Side-chain changes in an antibody Fv against a bacterial heavy metal transport/detoxification protein

The target is a bacterial heavy metal transport/detoxification protein: MPSVTVKGMSCNHCKMSVTKAVAGVSGVKDVDVSLEKGEAAWTESAPVDVDAVKAAIRKAGFDVE

The starting Fv, numbered sequentially along each chain, is: VH: EVQLVESGGGLVQPGGSLRLSCAASGFTFSDYLMNWVRQAPGKGLEWVGQILNKKNGSTTHYAESVKGRFTISRDDSKNSLYLQMNSLKTEDTAVYYCARHSVDGGEDFYWGQGTTVTVSS VL: DIVMTQTPLSLSVTPGQPASISCKSSQSLLLSDGKNYLNWVLQKPGQSPQRLIYEASNRDSGVPDRFSGSGSGTDFTLKISRVEAEDVGVYYCMQVFRLKTFGQGTKLEIK

Here is the predicted structure of the unmutated complex.
């Protein structure tokens, strides 16, 4: 599964917000956000621009590696 | 009744080490995020770091000023939070508070009494 | 890093008069759930900090109703409708949106 590292997620509201942001990116199908790993992972129904995923997460208010 | 009691503060020389403890009671400790917050003499509050609850892997996060020198740990069987401080500097002189925070957001933030750390030659 | 800026840094108030403290964040603290992840904390002289307001506007248990919080996004206000002698101390805003950051504090004194 493709994934990005998301810094500073410490709570369920962070999870929900990042999930929503990633799910809104073209070609993203299923999203899995882990507080333990500090990651947002997804599956693809079409090619996904990872920079668009990162931009969506930053727009939601979180830092991305 | 929720209680958080810090201990282990004292006088230490620059470059030394000290271990702080926080004893928790009155709640299910393993369900909560725990934080360390410090306050230098005459200054404001500064967040030091946190440790997530057990279900979220007890993952830690640190303020940049302490990263690599301080280590937060917890022992859920003893309802205890720890702060291992290494390579101490004079700017680490402060009252250190532990604080409980809910995984579900900003509603539930309880503070302990504090313990004093003095780093001085 | 989310920077929190408080104004004023010091406030001297006659008992019975209102007081107002502003807090600004370097990014929005409003999450997609409709909540603002901003708390207000009071530290009375010689005491540990104590909670006052969570989620920008909700009073913690036991906090008198003369304390109120308002604002959204990046701009927040704490108001005390009638200052009493027991209200002296330092008031901090604190973001809990991403990790934690405190404002500089506002010292409230009685004239």
């Amino acid at each position: 599964m493709p994934s990005v590292t998301v810094k500073g997620m410490s709570c369920n509201h962070c999870k929900m917000s990042v999930t929503k942001a990633v799910a809104g990116v073209s070609g993203v199908k299923d999203v899995d956000v882990s507080l333990e790993k500090g990651e947002a992972a997804w599956t693809e129904s079409a090619p996904v621009d990872v920079d668009a995923v990162k931009a969506a997460i930053r727009k939601a208010g979180f830092d991305v590696e | 009744e929720v209680q958080l009691v810090e201990s282990g503060g004292g006088l230490v020389q620059p470059g030394g080490s000290l271990r702080l403890s926080c004893a928790a009671s009155g709640f299910t400790f393993s369900d909560y995020l725990m934080n360390w917050v410090r306050q230098a003499p005459g200054k404001g509050l500064e967040w030091v770091g946190q440790i997530l609850n057990k279900k979220n892997g007890s993952t830690t996060h640190y303020a940049e000023s302490v990263k690599g020198r301080f280590t937060i740990s917890r022992d859920d069987s003893k309802n205890s939070l720890y702060l291992q401080m290494n390579s101490l500097k004079t700017e680490d002189t402060a009252v250190y508070y532990c604080a409980r925070h809910s995984v579900d957001g900003g509603e539930d933030f309880y503070w302990g009494q504090g313990t004093t750390v003095t780093v001085s030659s | 890093d989310i920077v929190m800026t408080q104004t004023p840094l010091s406030l001297s108030v006659t008992p019975g008069q209102p007081a107002s403290i502003s807090c600004k964040s370097s990014q929005s603290l409003l999450l997609s759930d409709g909540k603002n992840y901003l708390n207000w904390v009071l530290q009375k002289p010689g005491q540990s900090p104590q909670r006052l307001i969570y989620e920008a506007s909700n009073r913690d248990s036991g906090v008198p109703d003369r304390f109120s919080g308002s604002g959204s996004g990046t701009d927040f206000t704490l108001k005390i409708s009638r200052v009493e002698a027991e209200d002296v101390g330092v008031y901090y805003c604190m973001q809990v949106f991403r990790l934690k950051t405190f404002g500089q504090g506002t010292k409230l004194e009685i004239k």

All structures and outcomes here are computed predictions, plausible but unverified by measurement.

Trial 1 changes VH Val103 to Asp, VL Ser32 to Ala and VL Gly34 to Asp. Against the starting design, which is the running best, predicted binding comes out about equivalent. VH Asp103 still hydrogen bonds to target Asn12 through its backbone and now packs against it too, while VL position 32 stays marginal and VL position 34 makes no lasting contact. The pose shifts: VH Gln50 and Asn56 gain hydrogen bonds to the target, and VH Thr59 and Asp104 lose theirs. These trades may cancel out, and none of the changes is kept.

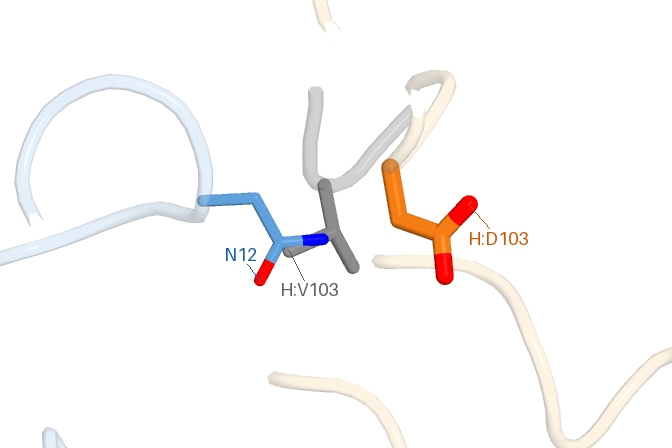
VH Val103 to Asp beside target Asn12, with the old side chain in gray, the new one in orange and target residues in blue. The close-ups each come from a single predicted structure, whose polar contacts are dashed; the description keeps to bonds found in a majority of the models.

Trial 2 changes VL Gln27 to Arg. Benchmarked against the running best, the variant ranks lower for predicted binding and is dropped. The glutamine hydrogen bonds to the backbone of target Gly61, whereas the arginine variant cannot be placed reliably on the target. A longer, charged side chain may be unable to make that bond.

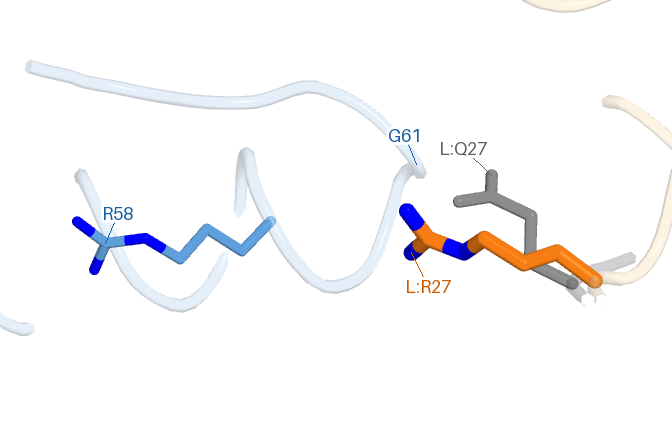
VL Gln27 to Arg, with target Arg58 and Gly61.

Trial 3 combines VH Gly105 to Glu, VL Leu31 to Lys and VL Lys100 to Thr. The combination is predicted to hurt binding badly and is discarded. VL Leu31 lies against target His13, Ser17 and Phe62, while the other two positions only graze the target. A charge in the leucine's place could be costly, but with three changes and no dependable pose, the blame cannot be assigned.

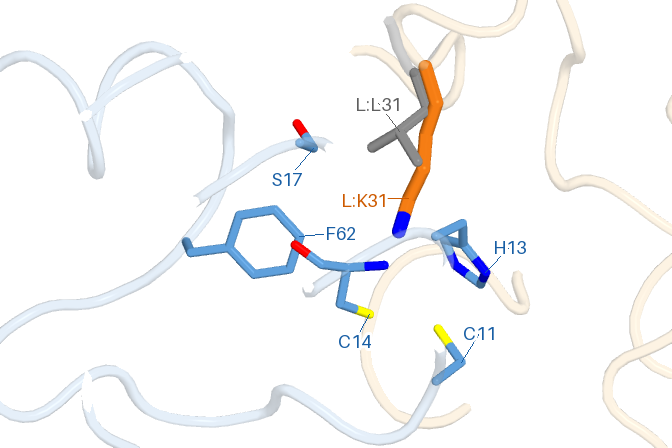
VL Leu31 to Lys, overlaid on the earlier pose near target His13, Ser17 and Phe62.

Trial 4 changes VH Asn56 to Asp, VL Leu31 to Met and VL Tyr37 to Ala. The model says this greatly weakens the interface, so the running best stands. Beforehand, VH Asn56 rests on target Leu35, and both VL residues touch target His13. The variant's placement is uncertain. Removing the tyrosine ring plausibly strips packing from that histidine, though the other changes may matter as much.

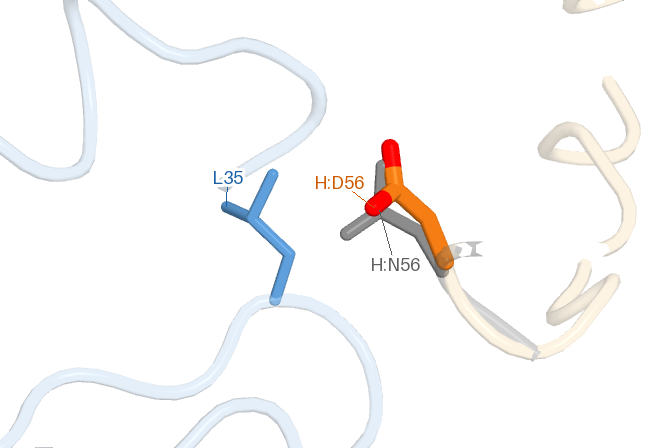
VH Asn56 to Asp, overlaid on the earlier pose near target Leu35.

Trial 5 pairs VH Asn56 to Trp with VH Thr59 to Arg. For this variant, predicted affinity declines sharply, and neither change is kept. The original residues meet one target loop, the asparagine against Leu35 and the threonine hydrogen bonded to the Glu36 backbone. No convincing pose emerges, and two much larger side chains may simply crowd this spot.

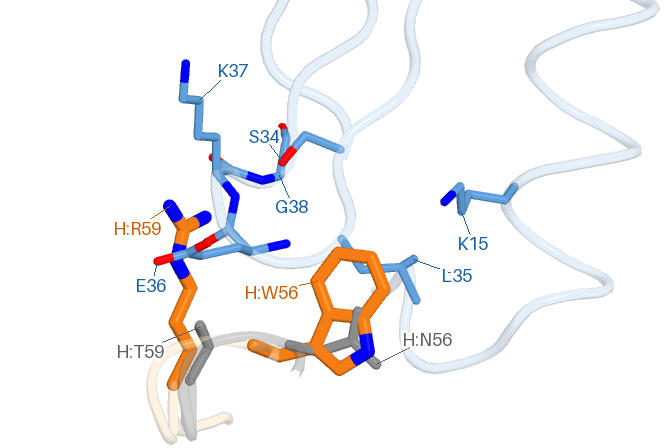
VH Asn56 to Trp and Thr59 to Arg, overlaid on the earlier pose near target Lys15, Leu35 and Glu36.

Trial 6 changes VH Gly57 to Asn and VL Arg98 to Asp. Relative to the running best, modelled binding is far worse, and the pair is dropped. VH Gly57 only brushes target Glu36, but VL Arg98 packs against target Gly8 and Phe62, hydrogen bonds to the Gly61 backbone and forms a salt bridge with Asp63. Putting one carboxylate opposite another is the likely problem, although it is not tested alone and the variant has no trustworthy pose.

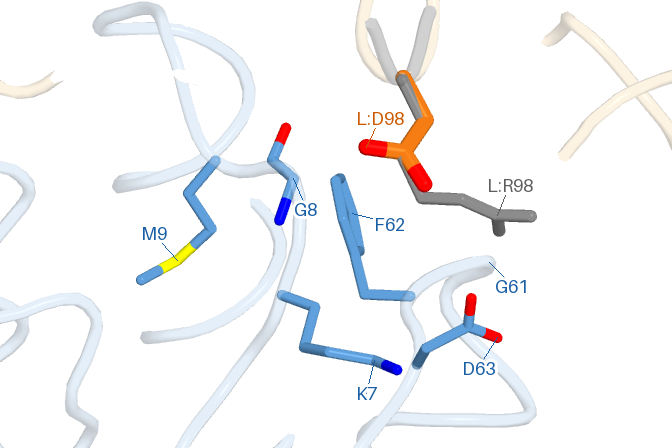
VL Arg98 to Asp, overlaid on the earlier pose near target Gly8, Gly61, Phe62 and Asp63.

Trial 7 changes VL Phe97 to Tyr. Compared with the running best, it ranks lower for predicted binding, so the phenylalanine stays. That ring sits against target Gly61 and Phe62. Tyrosine adds only a hydroxyl, yet the model no longer settles on a pose, perhaps because the group finds neither room nor a hydrogen bond partner.

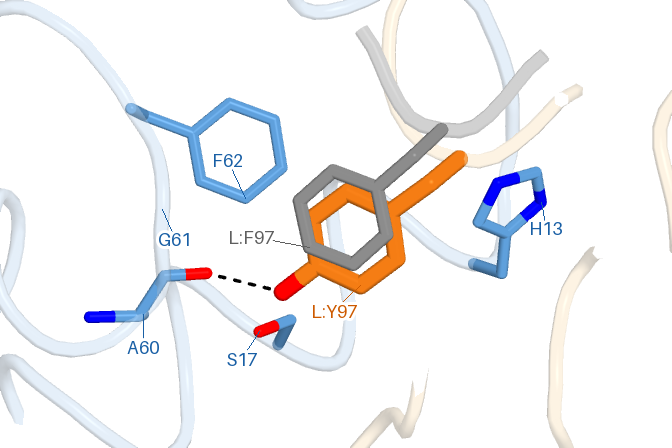
VL Phe97 to Tyr, with target His13, Gly61 and Phe62.

Trial 8 combines VH Val103 to Asp, VL Leu31 to Ala and VL Ser32 to Leu. The combination is predicted to help binding and becomes the running best. VL Ala31 keeps the contact with target His13 but gives up Ser17 and Phe62. VL Leu32 packs against target Ser17 and Lys20, which the serine hardly reached. VL Phe97 also gains packing on target His13, and VL Gln27 on target Gly61, while VH Asp103 retains the backbone bond to target Asn12. Moving the bulk one position along may seat VL better against the target helix.

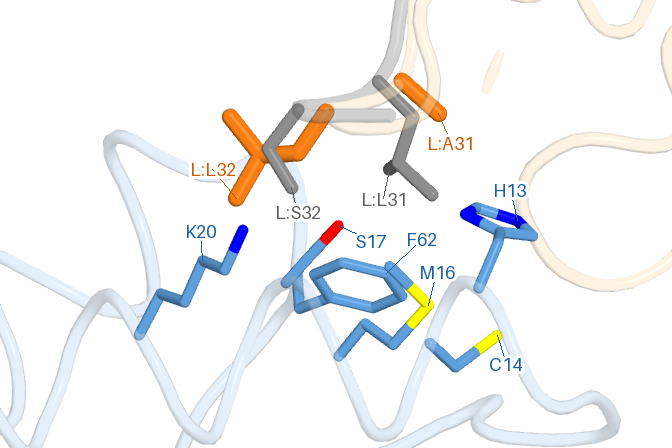
VL Leu31 to Ala and Ser32 to Leu, with target His13, Ser17, Lys20 and Phe62.

Trial 9 changes VH Asp103 to Val, the starting residue. The model says this strengthens the interface, and it is carried forward. The backbone-to-backbone bond with target Asn12 persists, and valine adds packing against target Cys11, which probably suits a small hydrophobic neighbour. This also suggests that the gain in trial 8 comes from the VL pair.

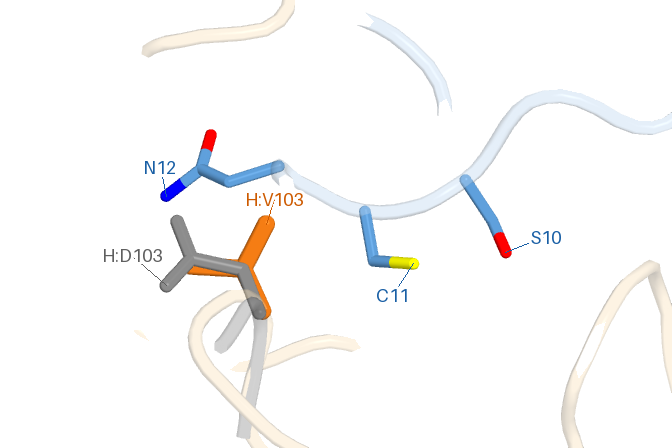
VH Asp103 to Val, with target Ser10, Cys11 and Asn12.

Trial 10 changes VH Gly57 to His and VH Thr59 to Ala. Expected affinity declines, and the running best is unchanged. The histidine touches and hydrogen bonds to target Glu36, but alanine lacks the hydroxyl to bond with that residue's backbone. Elsewhere, VH Gln50 gains a bond to target Ser10, while VH Leu52 leaves target Leu35 and VL Asp33 leaves target Met16. The new contacts apparently do not cover the losses.

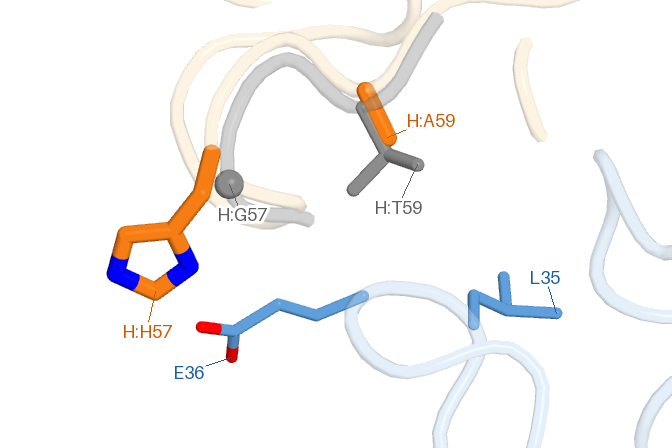
VH Gly57 to His and Thr59 to Ala, with target Leu35 and Glu36.

Trial 11 changes VH Asn56 to Asp and VH Val103 to Asp. Against the running best, computed binding is far worse, and both are discarded. VH Asp56 stays on target Leu35 and even gains a salt bridge with target Lys15. However, VH Asp103, now against target Cys11 and His13, loses the backbone bond to Asn12. VH Leu33 and Leu52 come off target Ser10 as VH Gln50 and His61 move in, and VH Thr59 loses its hydrogen bond. Trial 9 already disfavors VH Asp103, and the larger drop here suggests that VH Asp56 adds a cost in this pairing.

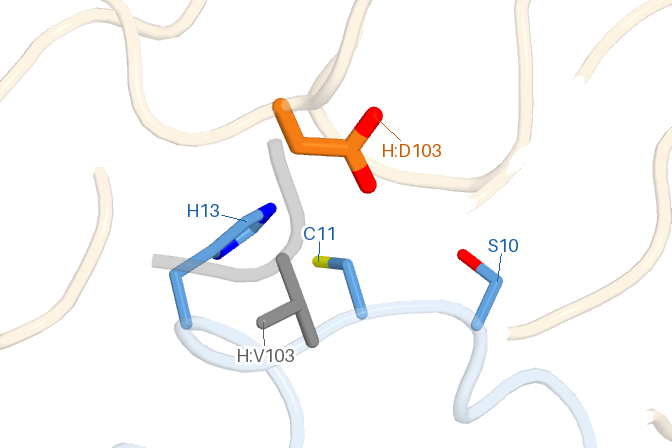
VH Val103 to Asp, with target Ser10, Cys11 and His13.

Trial 12 changes VH Asn56 to Ser. Benchmarked against the running best, it ranks lower for predicted binding and is not kept. Serine still touches target Leu35, but VH Leu52 no longer does. The asparagine may help hold the two loops so that both residues reach.

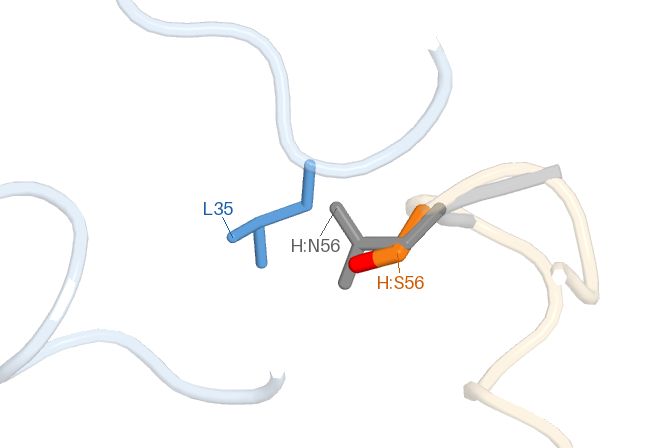
VH Asn56 to Ser, with target Leu35.

Trial 13 changes VH Leu33 to Lys and VL Leu32 to Asn. The pair is expected to hurt binding severely and is dropped. VH Leu33 covers target Ser10, and VL Leu32 lies along target Ser17 and Lys20. The replacements make both patches polar and yield no reliable pose. Burying a lysine could be expensive, but the two effects are not separated.

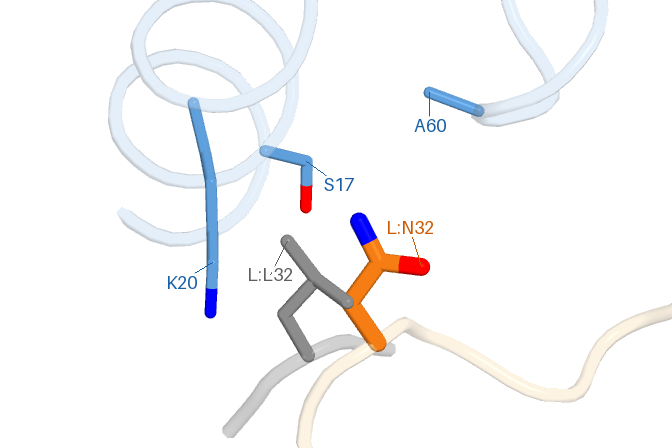
VL Leu32 to Asn, overlaid on the earlier pose near target Ser17, Lys20 and Ala60.

Trial 14 changes VL Arg98 to Lys. The model says this leaves the interface about as strong, and arginine stays in the running best. Lysine preserves the salt bridge to target Asp63, the bond to the Gly61 backbone and the Phe62 packing, and also touches Gly8. Together with trial 6, this suggests that a long, positive side chain is what matters.

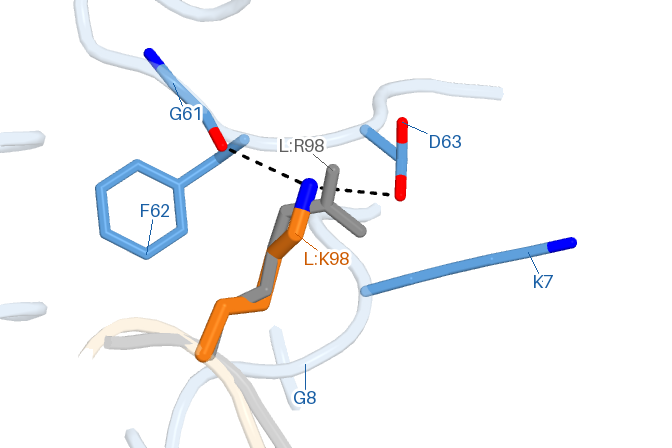
VL Arg98 to Lys, with target Gly8, Gly61, Phe62 and Asp63.

Trial 15 changes VL Leu32 to Ser and VL Lys100 to Phe. For this variant, predicted affinity improves, and it becomes the running best. VL Ser32 gives up packing on target Lys20 but hydrogen bonds to target Ser17 through both backbone and side chain. The same serine hardly touched the target at the start, so the smaller VL Ala31 may let it approach. VL Lys100 only skimmed target Ser10, and the phenylalanine makes no consistent contact, so any effect it has is probably indirect. VH Gln50 gains a bond to target Ser10 and VH His61 engages target Gly8 and Met9, while VL Phe97 loses its packing on target His13. Neither change can take the credit alone.

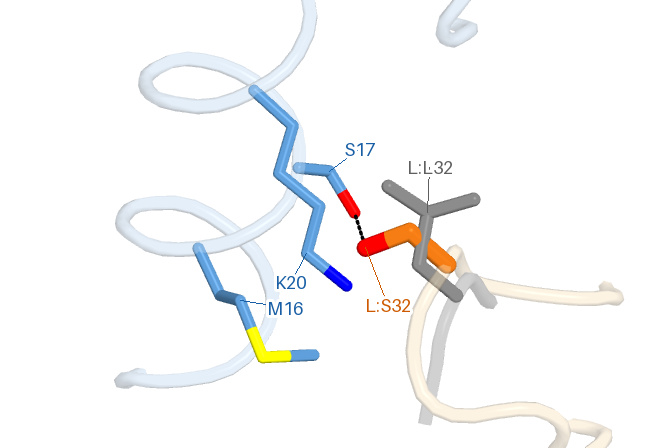
VL Leu32 to Ser, with target Met16, Ser17 and Lys20.

The overall best is the trial 15 design: VH: EVQLVESGGGLVQPGGSLRLSCAASGFTFSDYLMNWVRQAPGKGLEWVGQILNKKNGSTTHYAESVKGRFTISRDDSKNSLYLQMNSLKTEDTAVYYCARHSVDGGEDFYWGQGTTVTVSS VL: DIVMTQTPLSLSVTPGQPASISCKSSQSLLASDGKNYLNWVLQKPGQSPQRLIYEASNRDSGVPDRFSGSGSGTDFTLKISRVEAEDVGVYYCMQVFRLFTFGQGTKLEIK

It differs from the start only by VL Leu31 to Ala and VL Lys100 to Phe. Its predicted binding is far better, and confidence in the modelled interface is moderate.

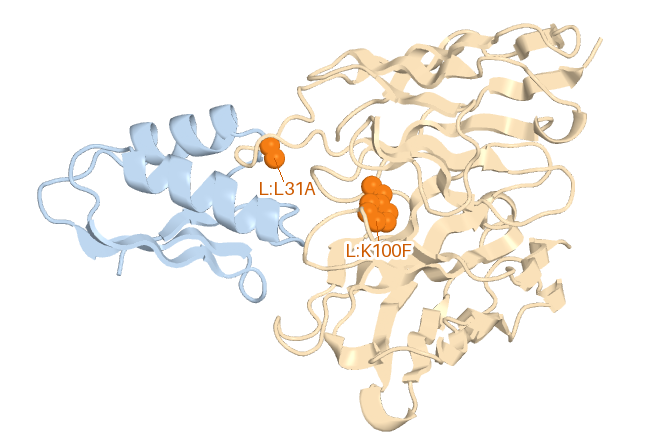
The whole final complex, with the target in pale blue, the binder in pale orange, and VL Ala31 and Phe100 as orange spheres.

In VL, the predictions favor arginine or lysine at 98 facing target Asp63, phenylalanine at 97 against target Gly61 and Phe62, and glutamine at 27 bonding to the Gly61 backbone. Along target His13 and Ser17, they favor a small VL residue at 31 with VL Tyr37 retained, ideally combined with VL Ser32 and Phe100. In VH, they favor valine at 103 beside target Cys11 and Asn12, leucines at 33 and 52 over target Ser10, and asparagine at 56 and threonine at 59 against target Leu35 and Glu36.

The predictions disfavor VL Arg27, VL Tyr97, VH Ser56 and VH Asp103, each compared singly. On the less direct evidence of combined changes, they also argue against an acid at VL 98 or VH 56, lysine at VL 31 or VH 33, and bulky residues at VH 56 and 59. A new salt bridge or hydrogen bond is not enough to improve predicted binding in the variants that pay for it with existing packing and backbone bonds.